The target is a bacterial DUF1931 family protein.

Target sequence: MPVMGTVKFQRFFRAAAGLQVDRNDLKRYTDFIDDKIYDVILIGKASAKANLRDVIEPWDLPITKGLQESIHRFEKLDEEIELQPLLDQLTARPPLDVALSEETEQRLPLIAGGLSVALAHTFVTVEPDRKNPGTAEWNVAFDIFHLLL

Starting binder: SLKEELFKIFLFMLFRFFLRFLRESKGGLEESIEAILRFLRRLRRVEVEEDEEGYIEIDLWFNIDGEKRYFNFVAKDEEEFQDYMSDIIKEVN

A model of the two together, with the target as the first chain:
């Protein structure tokens, strides 16, 4: 039986890149989001500290031009899909004991959305003829994101 | 049983999908028939269940030249089923 988040996850990846993800992929997807949000916050913490601040502001986060473009694509896609409530839940309790500004907290679900778009496009870029990523394709995508984030 | 009824619903929707696929064939009728036959030959297992909202959840397992492939989706209605199946038949061919 799918949970509500599973259906929205599946519809999102189909809308974003024509991908067919299955319910068994949901856990590795949510683990990926958790891991990358942790990494983003960790860098943001170091940036705030380097500037003698205790509170992470949005400009402390390592948002590249590509990720910002992916965030914009996410916002447009999500008008119909409504994946953001799942991402709100995933990003509501950051894994670090850190102080985030209200604006920074509000950006985390959008950053997660941008990462999701980037992940979907990564699958298509690496293996354009396969729209149904299996374990090997997920692992390759994760390895790529490990190199870049 | 509920499982048997859901499977019959799946078979009925699948049959209608094949009819639509044949009607809309752009590569020629013979190619479309071959795509359906490959789909059927490669399909190894089907599970059909009802989700918490009463929608139909479908699991399909294929063997494509020795590679095992798995697809899973939930269809709220027949139109969504047709859309998923259009993508899946391309993927398994």
């Amino acid at each position: 039986m799918p949970v509500m988040g599973t259906v929205k996850f599946q519809r999102f990846f189909r809308a974003a890149a024509g991908l067919q993800v299955d319910r068994n992929d949901l856990k590795r997807y949510t683990d990926f989001i958790d891991d990358k949000i942790y990494d983003v916050i960790l860098i943001g913490k170091a940036s705030a500290k380097a500037n003698l601040r205790d509170v992470i502001e949005p400009w402390d986060l390592p948002i590249t031009k590509g990720l910002q473009e992916s965030i914009h694509r996410f916002e447009k896609l999500d008008e119909e899909i409504e994946l953001q409530p799942l991402l709100d839940q995933l990003t509501a309790r950051p894994p670090l004991d850190v102080a985030l500004s209200e604006e920074t907290e509000q950006r985390l679900p959008l950053i997660a959305g941008g990462l999701s778009v980037a992940l979907a496009h990564t699958f298509v870029t690496v293996e354009p003829d396969r729209k149904n990523p299996g374990t090997a394709e997920w692992n390759v995508a994760f390895d790529i994101f490990h190199l870049l984030l | 049983s509920l499982k048997e009824e859901l499977f019959k619903i799946f078979l009925f929707m699948l049959f209608r999908f094949f009819l639509r696929f044949l009607r809309e064939s752009k590569g020629g009728l013979e190619e479309s028939i071959e795509a359906i036959l490959r789909f059927l030959r490669r399909l190894r297992r089907v599970e059909v269940e009802e989700d918490e909202e009463g929608y139909i959840e479908i699991d399909l397992w294929f063997n494509i030249d020795g590679e095992k492939r798995y697809f899973n989706f939930v269809a709220k209605d027949e139109e969504e089923f047709q859309d998923y199946m259009s993508d899946i038949i391309k993927e398994v061919n």

All structures and binding outcomes here are computed predictions, not measurements.

## Variant 1

In p.Tyr70Ser/p.Phe73Thr, the binder's third strand gives up two aromatics. Tyr70 lies against target Asp22 and hydrogen-bonds to Arg23 and, through its backbone, Asn132; Phe73 only grazes target Gln10. Introduce the pair and predicted binding declines. No reliable pose emerges, perhaps because serine cannot match the tyrosine's reach, and the starting binder remains the current lead.

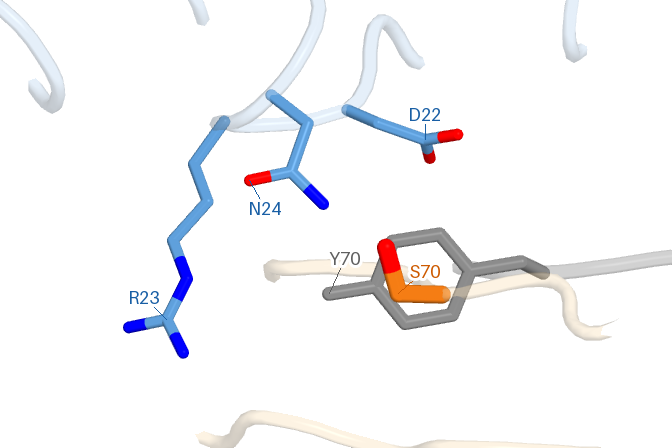
The p.Tyr70Ser replacement near target Asp22, Arg23 and Asn24, with the old side chain gray, the new one orange and target residues blue. Dashes in these pictures mark polar contacts in a single prediction; the discussion ignores those that don't recur across predictions.

## Variant 2

Next is p.Phe71His/p.Asn72Ser. Binder Phe71 rests on target Gln20 and Asn132, while Asn72 touches target Asp22 and Arg23 and hydrogen-bonds to Gln10 and the Arg23 backbone. With both replacements in place, the binder is expected to bind worse. Its placement is uncertain, and neither replacement can be singled out.

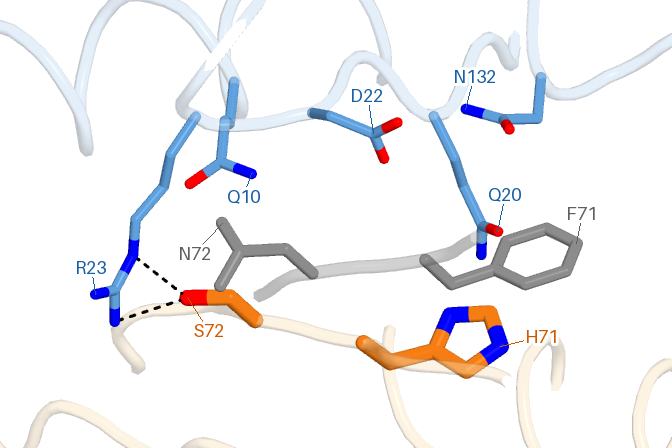
The p.Phe71His/p.Asn72Ser pair with target Gln10, Gln20, Asp22, Arg23 and Asn132.

## Variant 3

The p.Glu53Ile/p.Lys76Glu pair alters binder loop residues that just brush target Met4 and Arg11, respectively. This form is predicted to grip less tightly and has no dependable pose. Such marginal contacts do not explain the decline.

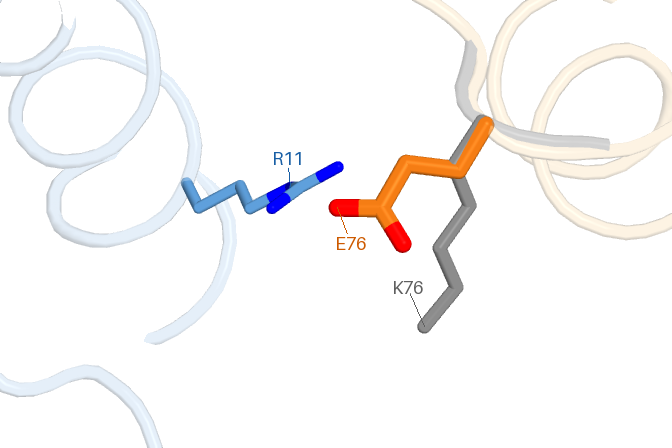
The p.Lys76Glu replacement near target Arg11, overlaid on the current lead's pose.

## Variant 4

In p.Tyr70Gln/p.Glu80Asp, the binder exchanges the tyrosine over target Asp22 and a third-helix glutamate that salt-bridges target Arg11. Make these replacements and you get weaker computed binding, with no settled pose. Both variants lacking Tyr70 decline, suggesting that its ring matters, though each carries a second replacement.

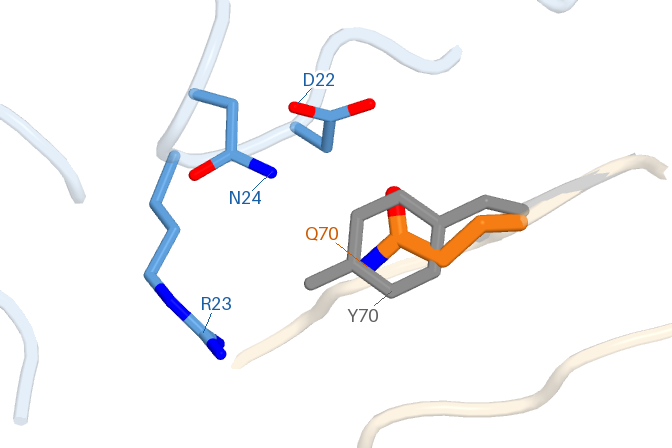
The p.Tyr70Gln replacement near target Asp22, Arg23 and Asn24, overlaid on the current lead's pose.

## Variant 5

The p.Glu57Met/p.Asn72Leu pair changes two binder partners of target Arg23: Glu57 pairs with its charge, and Asn72 hydrogen-bonds to its backbone. With these in place, modelled binding is worse. The binder docks unconvincingly, plausibly because hydrophobic side chains cannot supply those polar interactions.

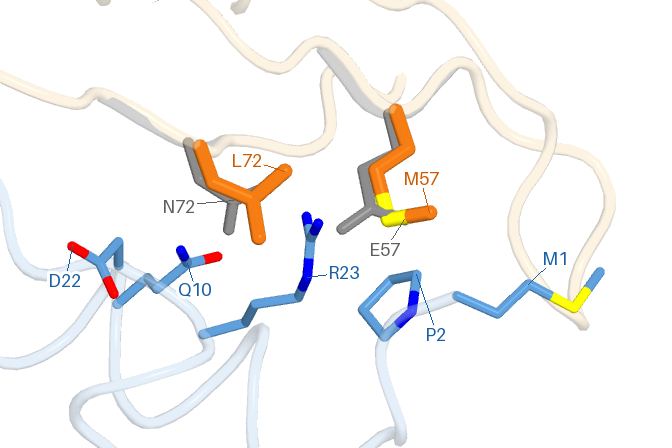
The p.Glu57Met/p.Asn72Leu pair near target Gln10, Asp22 and Arg23, overlaid on the current lead's pose.

## Variant 6

In p.Asp51Leu/p.Glu80Ala, the binder replaces a first-strand aspartate with no stable target contact and the glutamate paired with target Arg11. This form is predicted to grip about as tightly, so the current lead stands.

Leu51 now touches target Val3, and binder Tyr55 settles against target Val3, Met4 and Val7. The Arg11 salt bridge goes, as does binder Glu91's contact with target Arg130. New hydrophobic packing may offset those losses.

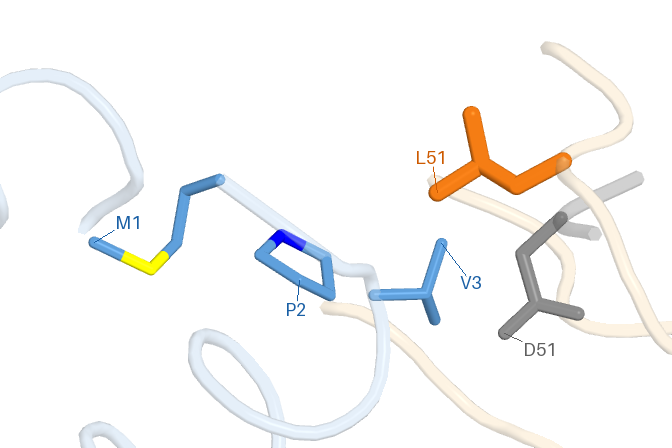
The p.Asp51Leu replacement beside target Met1, Pro2 and Val3.

## Variant 7

Back on the binder's third strand, p.Phe71His/p.Val74Pro replaces the ring against target Gln20 and Asn132 and the valine against target Val7. Introduce them and predicted binding improves, making this the current lead.

His71 keeps the ring's packing and adds a hydrogen bond to target Gln20, while Pro74 covers target Val7 and Gln10. Binder Glu49 gains a salt bridge to target Arg23, and binder Tyr55 meets target Val7 and hydrogen-bonds to Arg11. The strand loses contacts with target Arg130 and a backbone hydrogen bond to Asn132. The binder seems to reseat favorably, though this comparison cannot divide the credit.

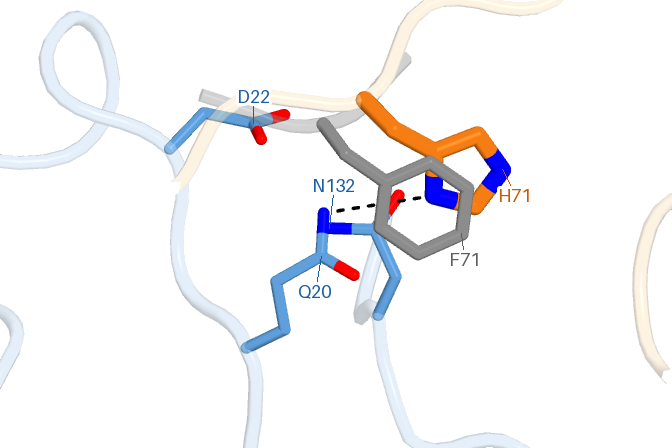
The p.Phe71His replacement beside target Gln20, Asp22 and Asn132.

## Variant 8

The p.Asp87Gln replacement neutralizes a binder helix residue that salt-bridges target Arg14 and Lys131. With it in place, expected binding is far worse, and no trustworthy pose remains. Glutamine can still hydrogen-bond, so the charge between those basic neighbors is probably what is missed, although length may also matter.

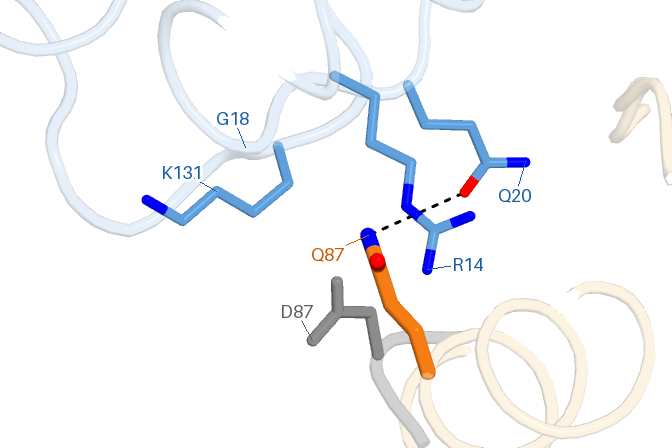
The p.Asp87Gln replacement among target Arg14, Gly18, Gln20 and Lys131.

## Variant 9

On the same binder helix, p.Tyr84Trp enlarges a ring lying against target Arg14 and Gln20. The tryptophan form is predicted to grip far less tightly. It cannot be placed reliably; the indole may be too bulky for the tyrosine's space.

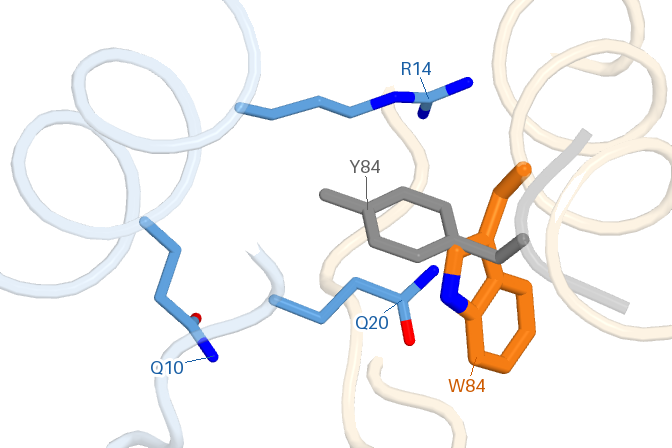
The p.Tyr84Trp replacement beside target Gln10, Arg14 and Gln20.

## Variant 10

Now p.Asn72Ser comes alone. In the current lead, Asn72 presses on target Asp22 and Arg23, hydrogen-bonds to Gln10 and the Arg23 backbone, and bonds through its own backbone to target Gln20 and Asp22. Introduce serine and you get a large improvement in predicted binding, and a new current lead.

Ser72 keeps those hydrogen bonds and adds a backbone bond to target Gln10. Binder Glu57 also bonds to that glutamine, and binder Tyr70 reaches target Asn24. A smaller polar side chain may let the strand seat better, but context matters: variant 2 also has His71 and Ser72, yet declines. The two sequences differ only by Pro74, which perhaps holds the backbone in a shape that suits serine.

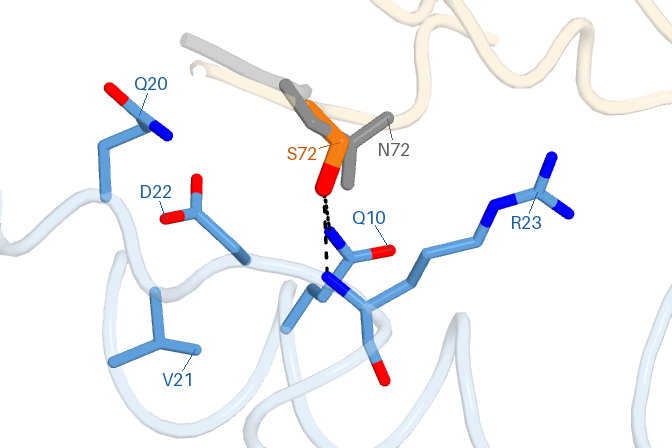
The p.Asn72Ser replacement with target Gln10, Gln20, Val21, Asp22 and Arg23.

## Variant 11

The p.Glu50Tyr/p.Asp51Val pair removes two acids from the binder's first strand. Glu50 skims target Pro2, and Asp51 sits against target Pro2 and Val7. With both in place, the binder is expected to bind better, and it becomes the current lead.

Tyr50 makes no lasting contact, and Val51 scarcely reaches target Val7. Binder Glu91 gains a hydrogen bond to the target's Lys131 backbone, while binder Tyr70 leaves target Asn24. These contacts explain little, although shedding charge beside a nonpolar patch may help.

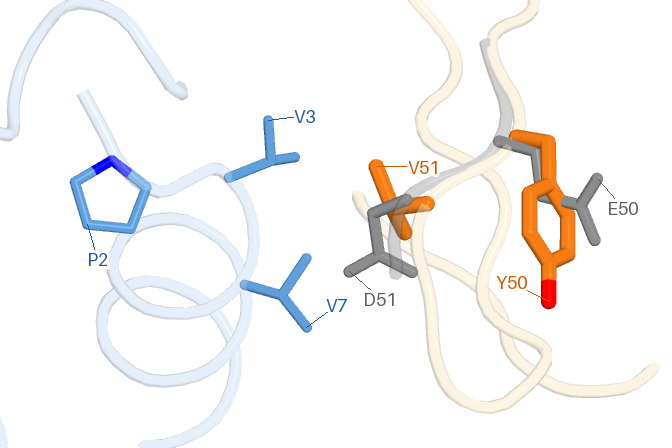
The p.Glu50Tyr/p.Asp51Val pair near target Pro2, Val3 and Val7.

## Variant 12

The p.Glu80Leu replacement puts a hydrophobic residue where the binder salt-bridges target Arg11. This form has a far weaker computed grip and no clear pose. Losing the charge pair is a likely cause, yet alanine is tolerated in variant 6, so leucine's bulk or the different surrounding contacts may contribute.

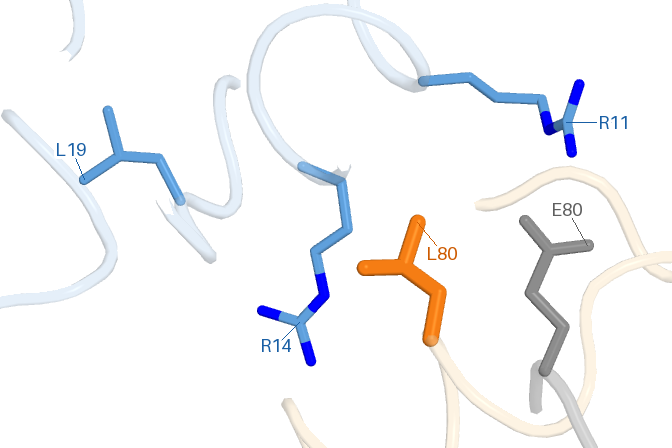
The p.Glu80Leu replacement near target Arg11, Arg14 and Leu19, overlaid on the current lead's pose.

## Variant 13

In p.Tyr55Glu/p.Glu80Asp, two binder partners of target Arg11 change. Tyr55 lies against it, hydrogen-bonds to it and covers target Val7; Glu80 supplies the salt bridge. Make both replacements and predicted binding falls steeply, leaving the pose unresolved. Negative charge near the arginine is apparently no substitute for ring packing and reach.

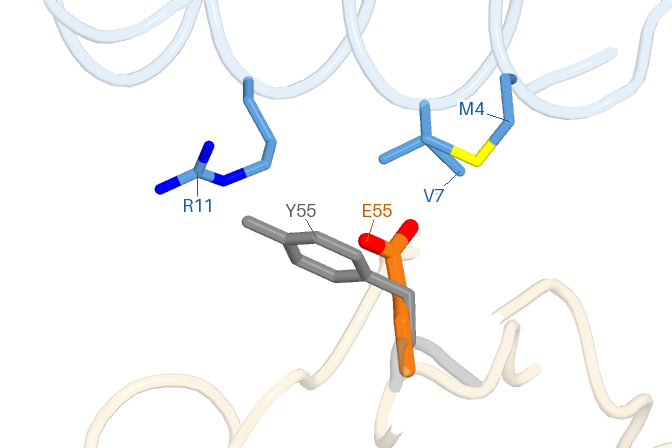
The p.Tyr55Glu replacement near target Met4, Val7 and Arg11, overlaid on the current lead's pose.

## Variant 14

The p.Tyr55Glu/p.Asp87Glu pair removes the same binder ring from target Val7 and Arg11 and lengthens the acid between target Arg14 and Lys131. With these in place, modelled binding is far worse and docking is unreliable. The lost ring, a displaced carboxylate or both could be responsible.

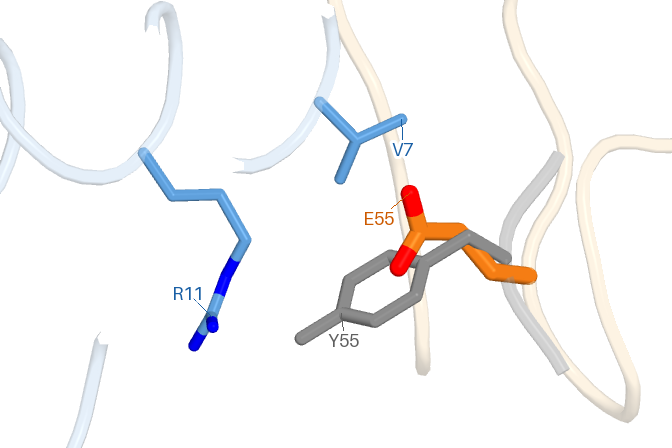
The p.Tyr55Glu replacement near target Val7 and Arg11, overlaid on the current lead's pose.

## Variant 15

In p.Asp59Leu/p.Glu80Gln, the binder exchanges acids paired with target Arg23 and Arg11, respectively. This form is predicted to grip far less tightly. No credible pose appears, presumably because neither neutral side chain can sustain a salt bridge, though their effects cannot be separated.

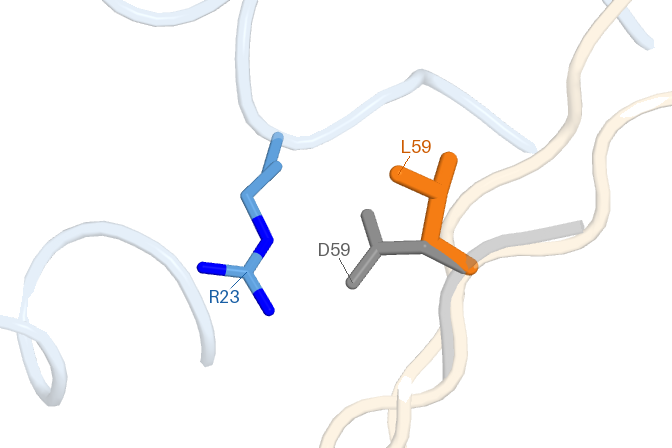
The p.Asp59Leu replacement near target Arg23, overlaid on the current lead's pose.

## Variant 16

The p.Tyr55Val replacement puts a small hydrophobic residue in place of the binder ring on target Val7 and Arg11. Introduce it and predicted binding drops sharply, with no secure pose, so the current lead stays. Since both valine and glutamate fare badly here, the site probably needs tyrosine's broad ring, its hydroxyl or both.

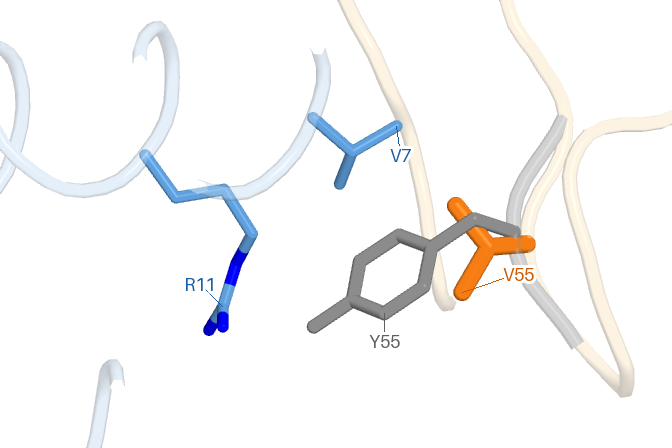
The p.Tyr55Val replacement near target Val7 and Arg11, overlaid on the current lead's pose.

## What the predictions favor

The best design is variant 11, carrying p.Glu50Tyr/p.Asp51Val/p.Phe71His/p.Asn72Ser/p.Val74Pro. It is predicted to bind far better than the start, with a confidently modelled interface.

Final binder: SLKEELFKIFLFMLFRFFLRFLRESKGGLEESIEAILRFLRRLRRVEVEYVEEGYIEIDLWFNIDGEKRYHSFPAKDEEEFQDYMSDIIKEVN

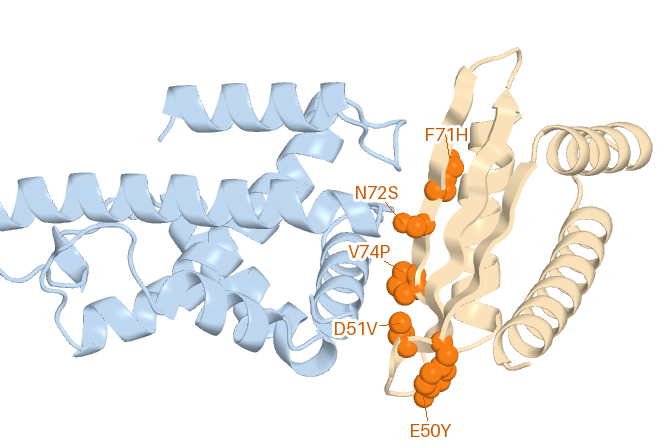
The final complex, with the target pale blue, the binder pale orange and side chains that differ from the start as orange spheres.

The predictions favor a binder strand that hydrogen-bonds along target Gln10, Gln20, Asp22 and Arg23. That strand does best with a polar ring at His71, a small polar residue at Ser72, and Pro74 against target Val7 and Gln10. The serine's benefit appears only alongside the proline.

Around the strand, they favor acids facing the target's basic residues: binder Glu49, Glu57 and Asp59 around target Arg23, Glu80 at target Arg11, Asp83 at target Arg14, and Asp87 between target Arg14 and Lys131. Binder tyrosines supply packing, with Tyr55 on target Val7 and Arg11, Tyr70 on target Asp22, and Tyr84 on target Arg14 and Gln20. Uncharged residues are favored, as a pair, at the binder's peripheral positions 50 and 51.

The clearest things to avoid in the binder are removing the ring at 55, enlarging the ring at 84, neutralizing Asp87 and putting leucine at 80.